# Nanobody design rounds against a Thermococci DUF2250 domain-containing protein

Target, a DUF2250 domain-containing protein from Thermococci (possibly one domain of it): MAKSPKLMALLKLIDDLGENAYWPQIVNKANNYGLKFIELRPLLEYALKKGYVREEGEIYVINVKIKR

Starting binder, a nanobody (VHH), numbered sequentially along the chain shown: QVQLVESGGGLVQAGGSLRLSCAASGSTFSSYEIGWYRQAPGKQRDFLAVISSGGITGYADSVKGRFTISRDNAKNTAYLQMNSLKVEDTAVYYCAAHKLGSPTESYWGQGTQVTVSS

Predicted starting complex, target first:
């Protein structure tokens, strides 16, 4: 499945947060990336399932290259 | 598994403050993210605040600056300090415990009523 604009926004947010990509920080910054709270959990679960993102301890880490 | 009980709700005048508590029983409270939500009659449950196991907080835009989430892992308790309350804040307030990245391992309290009168 192709990456949607919303999925790309989430991936960019996670990449921008780097070592601070805790769920609460994703929540705090989501609006700056055009993401609503209700969209976050489904997008994140999809990204985890597809391997675009992985968990390392309490943070999320990007597994793909993000074009800036 | 974790069981959660909310307390501290009640009737308060607009402009007032309340502090809600979310007491957990069972082991491993410190490993869960804790969230606060509310639901007014006839409305969907709204997200308010979340705190990670390590104390990092996040808020819905609608409550930033008025509500503060905190936790005390030694007491197995999370808190929601609510200031500058408005009539629109009237709802049943729920706490929930979440495992990171898994909505299927969410545990919910029974709720506590908050009523804000003008």
């Amino acid at each position: 499945m192709a990456k949607s604009p919303k999925l790309m926004a989430l991936l960019k947010l996670i990449d921008d947060l780097g070592e601070n990509a805790y769920w609460p920080q994703i929540v705090n910054k989501a609006n700056n990336y055009g993401l609503k709270f209700i969209e976050l959990r489904p997008l994140l679960e999809y990204a985890l399932k597809k391997g675009y993102v992985r968990e390392e301890g309490e943070i999320y880490v990007i597994n793909v290259k993000i074009k800036r | 598994q974790v069981q959660l009980v909310e307390s501290g709700g009640g009737l308060v005048q607009a402009g007032g403050s309340l502090r809600l508590s979310c007491a957990a029983s069972g082991s491993t409270f410190s490993s869960y993210e804790i969230g606060w939500y509310r639901q007014a009659p006839g409305k969907q449950r709204d997200f308010l605040a979340v705190i990670s196991s390590g104390g990092i907080t996040g808020y819905a835009d609608s409550v930033k600056g008025r509500f503060t989430i905190s936790r005390d892992n030694a007491k197995n308790t999370a808190y929601l300090q609510m200031n500058s309350l408005k009539v629109e804040d009237t709802a049943v307030y729920y706490c929930a415990a979440h495992k990171l990245g898994s909505p299927t391992e969410s545990y919910w309290g029974q709720g506590t009523q908050v009523t804000v009168s003008s």

Structures and binding changes alike are computed, the latter by a model that scores predicted interfaces; nothing here is measured.

## Round 1: E33M and L100R

Two binder residues change. E33, in CDR1, rests against the target's helical W23. L100, in CDR3, sits against Y60 on a target strand. Methionine replaces the first and arginine the second.

Tried E33M with L100R; predicted binding to the target drops sharply, per model. The baseline stays as it is. The model doesn't settle on a placement for either new side chain, so there are no new contacts to read. One plausible reason is that arginine brings a positive charge to a spot where an oily leucine met an aromatic ring, but the pair can't be separated.

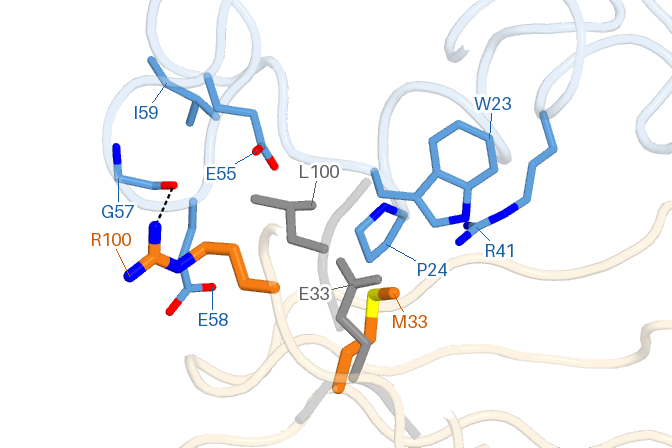
Close-up of E33M and L100R, with the old side chains in gray, the new ones in orange and target residues in blue, including W23, E58 and R41. Only one of the repeated predictions is pictured each time, with dashes for its possible hydrogen bonds; a bond that most other predictions lack is treated as absent in the text.

## Round 2: Y59T

Y59 closes the CDR2 region of the binder. Its backbone hydrogen-bonds to N28, in a target helix. The change swaps the large aromatic side chain for a small polar one.

Mutant: Y59T; predicted classification: strongly affinity-reducing. The baseline is kept. T59 has no dependable modelled position. The contact with N28 comes from the backbone, which threonine also has, so that contact alone doesn't explain the result. The loss of tyrosine's bulk may disturb the loop, though this is only an inference.

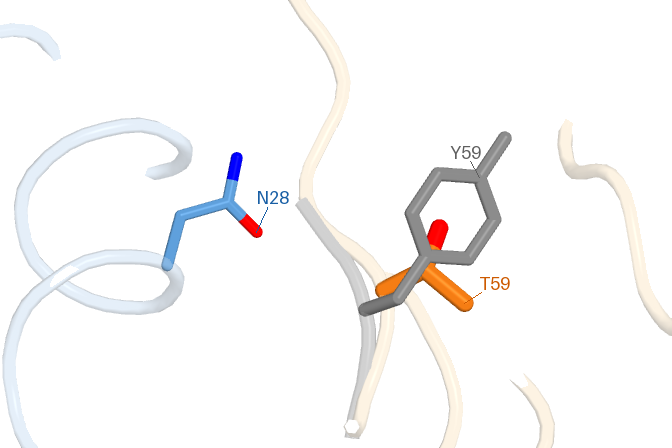
Close-up of Y59T beside target residue N28.

## Round 3: V50F and S102Y

V50, in CDR2, lies against the target's W23 and P24. S102, in CDR3, has no lasting contact with the target. Both residues receive larger, aromatic replacements.

Here's my read on V50F with S102Y: probably a large loss in affinity, going by the prediction. The baseline doesn't move. Neither new ring is placed reliably. Phenylalanine is much bulkier than valine, so crowding against W23 and P24 is a reasonable guess, but S102Y may share the blame.

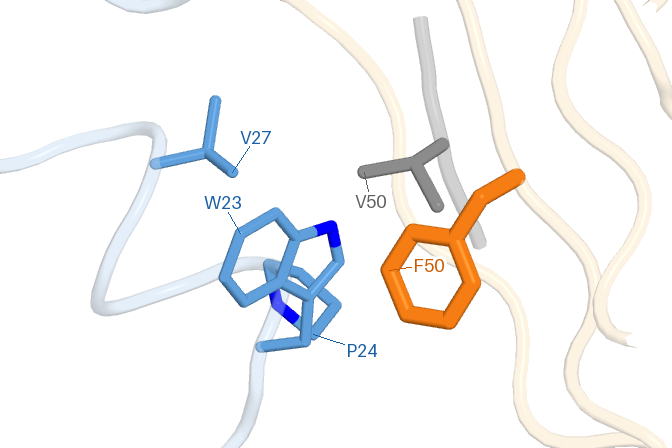
Close-up of V50F near target residues W23, P24 and V27.

## Round 4: E33W

This change returns to E33 in CDR1, the neighbor of the target's W23, and makes it alone. Tryptophan takes the place of the charged glutamate.

Tried E33W; predicted binding to the target drops, per model. The baseline still has E33. The modelled position of W33 is too uncertain to say what it touches. An aromatic residue might seem a natural partner for W23, yet its size and its loss of polarity probably suit this spot poorly.

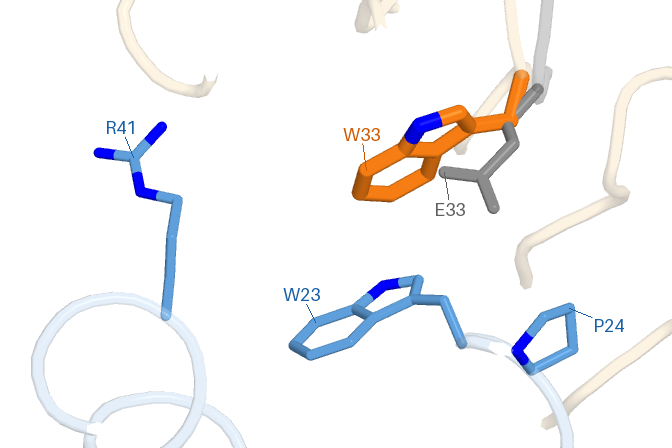
Close-up of E33W near target residues W23, P24 and R41.

## Round 5: E33L and L100V

The same two binder positions as in round 1 change together. E33, against W23, becomes leucine, and L100, against Y60, becomes the shorter valine.

Mutant: E33L with L100V; predicted classification: affinity-reducing, by a large margin. The baseline is unchanged. Again the model gives no trustworthy placement for either residue. Methionine, tryptophan and leucine at 33 are all oily, and every design carrying one is predicted to lose, which suggests that the position wants polarity. Only tryptophan was tried there alone, however, and here L100V may contribute.

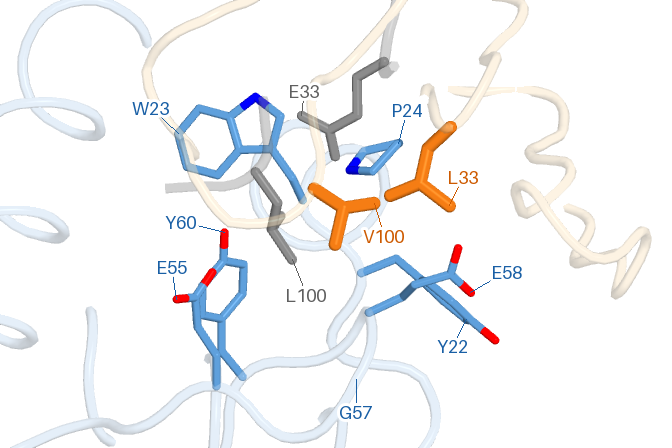
Close-up of E33L and L100V near target residues W23, P24, E58 and Y60.

## Round 6: I56V and L100G

I56, in CDR2, reaches three target residues: Y22, P24 and Q25. L100, in CDR3, sits against Y60. The first is trimmed to valine, and the second loses its side chain altogether.

Here's my read on I56V with L100G: probably a loss in affinity, according to the model. The baseline carries on as before. Neither residue has a position firm enough to interpret. Both changes remove oily surface, which may weaken the contact, but this round doesn't show which one matters.

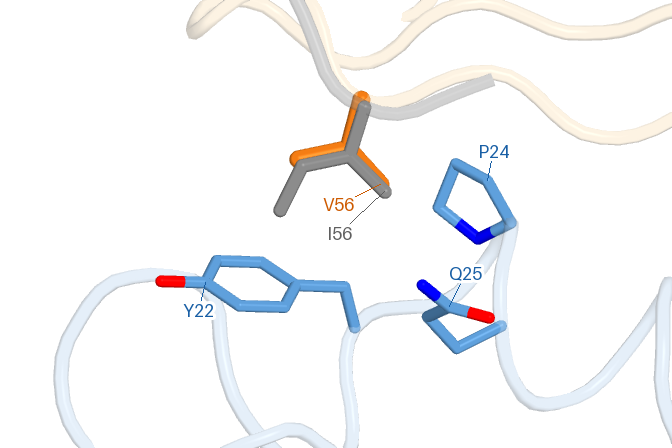
Close-up of I56V near target residues Y22, P24 and Q25.

## Round 7: E33Q and H98F

E33 still lies against W23. H98, in CDR3, has no lasting target contact. Glutamine and phenylalanine replace them.

Tried E33Q with H98F; predicted binding to the target rises, per model. Both changes enter the baseline. Q33 keeps the contact with W23, and F98 now rests against the same tryptophan. Glutamine preserves glutamate's size and polarity without its charge, while phenylalanine adds an aromatic surface beside W23. Either or both could account for the gain.

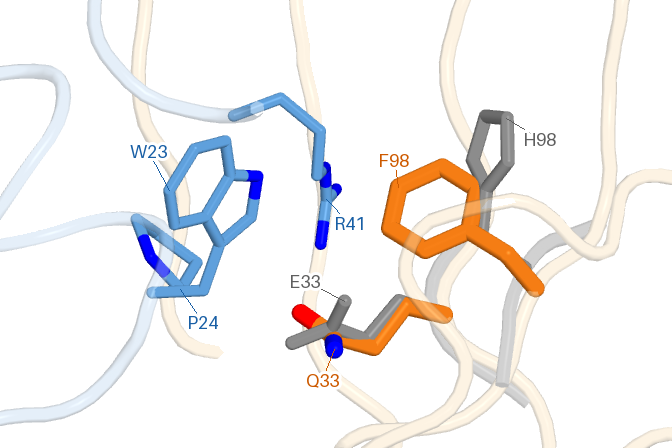
Close-up of E33Q and H98F near target residues W23, P24 and R41.

## Round 8: L100G

In the current baseline, L100 touches E58, in a target loop, as well as Y60. Here it becomes glycine with nothing else altered.

Mutant: L100G; predicted classification: affinity-neutral. The baseline keeps leucine. G100 has only a slight contact with E58, and the one with Y60 is gone. The contacts don't explain why so little changes; perhaps the leucine contributes less here than its position suggests.

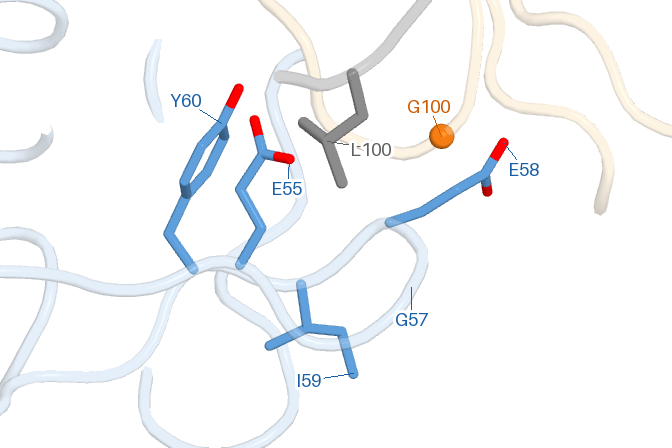
Close-up of L100G near target residues E58 and Y60.

## Round 9: S53G and I56P

Both changes fall in CDR2. S53 hydrogen-bonds to the target's E58, and I56 touches Y22, P24 and Q25. They become glycine and proline.

Here's my read on S53G with I56P: probably a gain in affinity, as the model predicts. Both join the baseline. G53 now bonds to E58 through its backbone, and so does its neighbor G54. P56 keeps Y22 and P24 but loses Q25, while F98 gains contact with R41. Glycine loosens a chain and proline stiffens it, so a reshaped loop is a likely cause, with the two contributions unresolved.

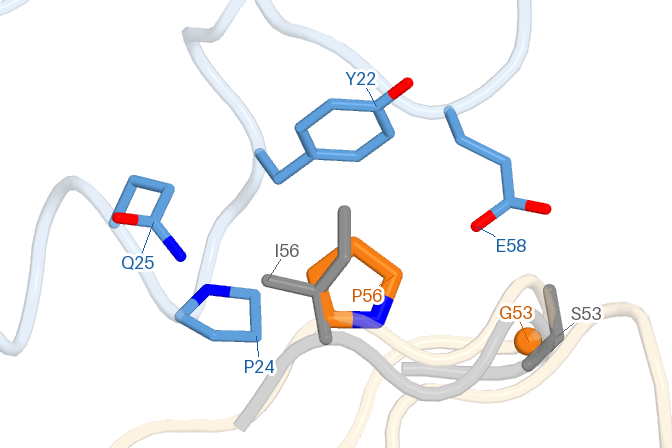
Close-up of S53G and I56P near target residues Y22, P24, Q25 and E58.

## Round 10: S106D

S106, late in CDR3, hydrogen-bonds to R41 on a target helix. Aspartate replaces it.

Tried S106D; predicted binding to the target rises, per model. D106 becomes part of the baseline. It forms a salt bridge with R41, and this pairing of opposite charges is the likely source of the gain. It comes despite two losses elsewhere: the binder's Y37 leaves the target's F37, and the backbone bond from G53 to E58 disappears.

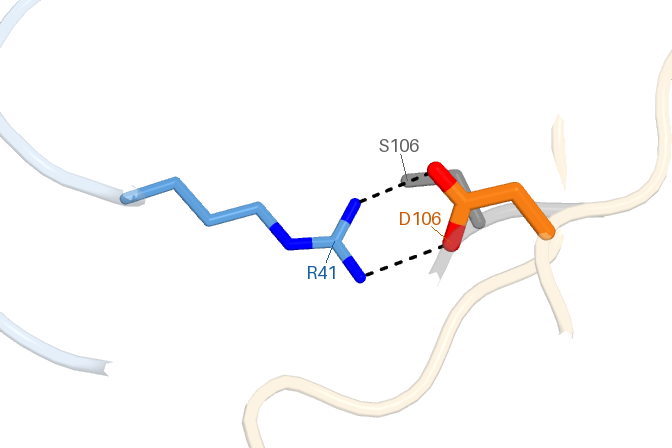
Close-up of S106D near target residue R41.

## Round 11: S52K

S52, in CDR2, lies against the target's P24 and hydrogen-bonds to E58. The change puts a long, positively charged lysine there.

Mutant: S52K; predicted classification: affinity-reducing, and heavily so. S52 stays in the baseline. No reliable placement emerges for the lysine. Its charge should suit the negative E58, so its length is the more likely problem in a spot that holds a small serine.

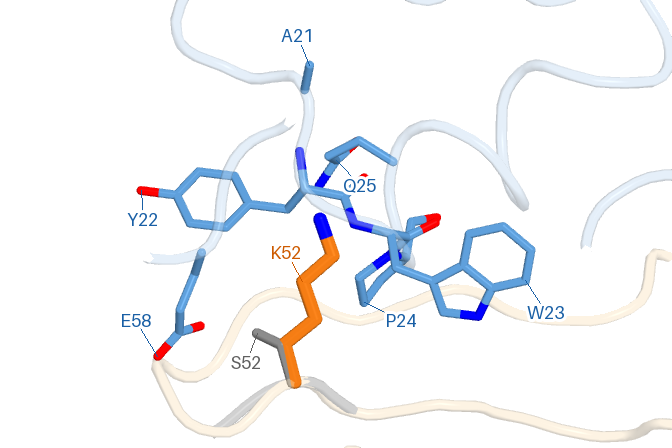
Close-up of S52K, laid onto the earlier design's pose, near target residues P24 and E58.

## Round 12: P56I and F98Y

P56 touches the target's Y22 and P24, and F98 rests against W23 and R41. Isoleucine returns at 56, while 98 gains a hydroxyl group as tyrosine.

Here's my read on P56I with F98Y: probably a further gain in affinity, on the model's prediction. Both changes are carried forward. I56 regains Q25, and Y98 keeps its two neighbors while adding a hydrogen bond to W23. The binder's Y37 also meets the target's F37 again, and the backbone of G101 bonds to E45. The added bond and the wider isoleucine contact both fit the gain, but it can't be divided between them.

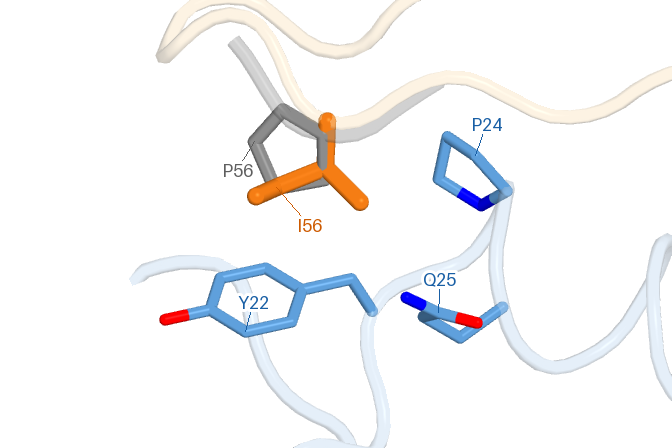
Close-up of P56I near target residues Y22, P24 and Q25.

## Round 13: G54M and L100I

G54, in CDR2, bonds to E58 through its backbone. L100 now touches W23, R41, L44 and Y60. Methionine and isoleucine replace them.

Tried G54M with L100I; predicted binding to the target holds steady, per model. The baseline keeps G54 and L100. M54 retains the backbone bond and adds side-chain contact with E58, while I100 touches the same four residues as leucine did. G53 regains its backbone bond to E58, but V50 loses V27 and G101 loses its bond to E45. Gains and losses may simply offset each other.

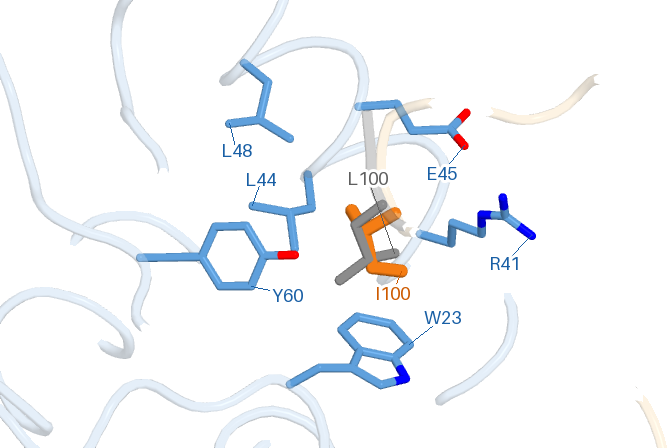
Close-up of L100I near target residues W23, R41, L44 and Y60.

## Round 14: I56L and S102G

I56 again spans Y22, P24 and Q25, and S102 only grazes R41 and E45. Leucine replaces the first, and glycine the second.

Mutant: I56L with S102G; predicted classification: affinity-reducing. The baseline stands. L56 loses Q25, and G102 has no lasting contact. G54's backbone bond to E58 and L100's contact with L44 vanish too. Leucine is the same size as isoleucine but branches differently, which may explain the poorer fit, though S102G could also play a part.

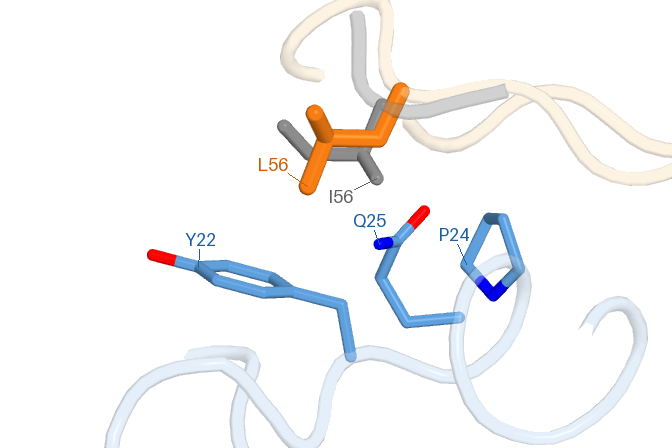
Close-up of I56L near target residues Y22, P24 and Q25.

## Round 15: I56G

I56 is changed on its own, with glycine removing the whole side chain that meets Y22, P24 and Q25.

Here's my read on I56G: probably a loss in affinity, by the model's estimate. Isoleucine remains in the baseline. G56 has only faint contact with Y22 and P24 and none with Q25. The missing oily surface is the likely reason.

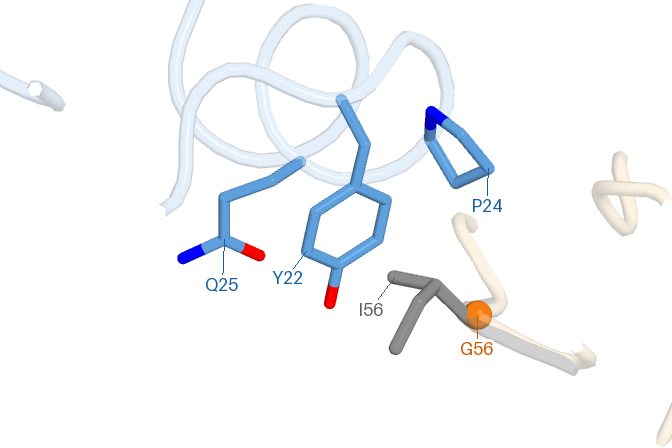
Close-up of I56G near target residues Y22, P24 and Q25.

## Round 16: S102T

S102, in CDR3, lightly touches the target's R41 and E45. Threonine adds one methyl group and keeps the hydroxyl.

Tried S102T; predicted binding to the target holds steady, per model. The baseline keeps serine. T102 makes the same light contacts with the same two residues, so a small change at the edge of the interface probably matters little.

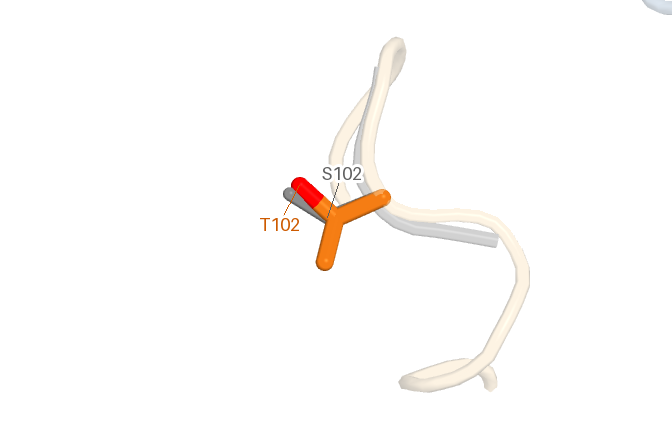
Close-up of S102T, with no target residue near enough to be drawn.

## The best design

The best design is the baseline set in round 12. It differs from the start by E33Q, S53G, H98Y and S106D, with isoleucine back at 56, and its predicted gain over the start is large.

Best design: QVQLVESGGGLVQAGGSLRLSCAASGSTFSSYQIGWYRQAPGKQRDFLAVISGGGITGYADSVKGRFTISRDNAKNTAYLQMNSLKVEDTAVYYCAAYKLGSPTEDYWGQGTQVTVSS

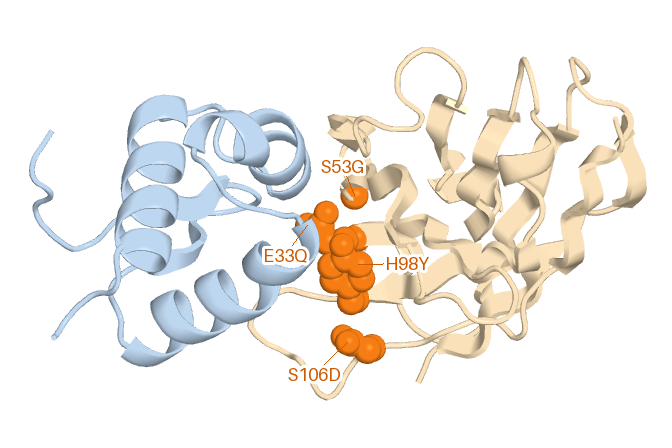
The whole complex, with the target in pale blue, the binder in pale orange and the side chains that differ from the start as orange spheres.

## What this target wants from a binder

The predictions favor a binder that surrounds W23 and R41 with CDR3 while CDR2 covers Y22, P24 and Q25 and reaches E58.

At 98, they favor an aromatic residue against W23 and R41. Phenylalanine and then tyrosine appear in improved designs, each alongside another change. At 106, the evidence is cleaner: aspartate alone improves on serine, consistent with its salt bridge to R41.

At 33, a polar side chain of moderate size looks best. Glutamine is in an improved pair, tryptophan fails alone, and methionine and leucine appear only in losing pairs.

At 56, isoleucine is the safest choice. Glycine alone is worse, and valine and leucine sit in losing pairs. Proline is part of one improved pair, but another improves when isoleucine returns.

Small residues suit the rest of CDR2. Lysine at 52 is strongly disfavored, and phenylalanine at 50 is suspect, though it was tried only with S102Y. Glycine at 53 comes with a gain shared with I56P. Tyrosine at 59 is worth keeping, even though its listed contact doesn't show why.

Position 100 is more forgiving than its contacts suggest. Glycine alone changes little, although it was tested before leucine gained its wider contacts, and isoleucine causes no clear change alongside G54M. Arginine and valine remain doubtful because each was paired with a change at 33. At 102, threonine is neutral, so there seems little to gain from a small change there.

The main things to avoid, on these predictions, are oily residues at 33, long or bulky ones at 52 and probably 50, and the loss of the side chain at 56.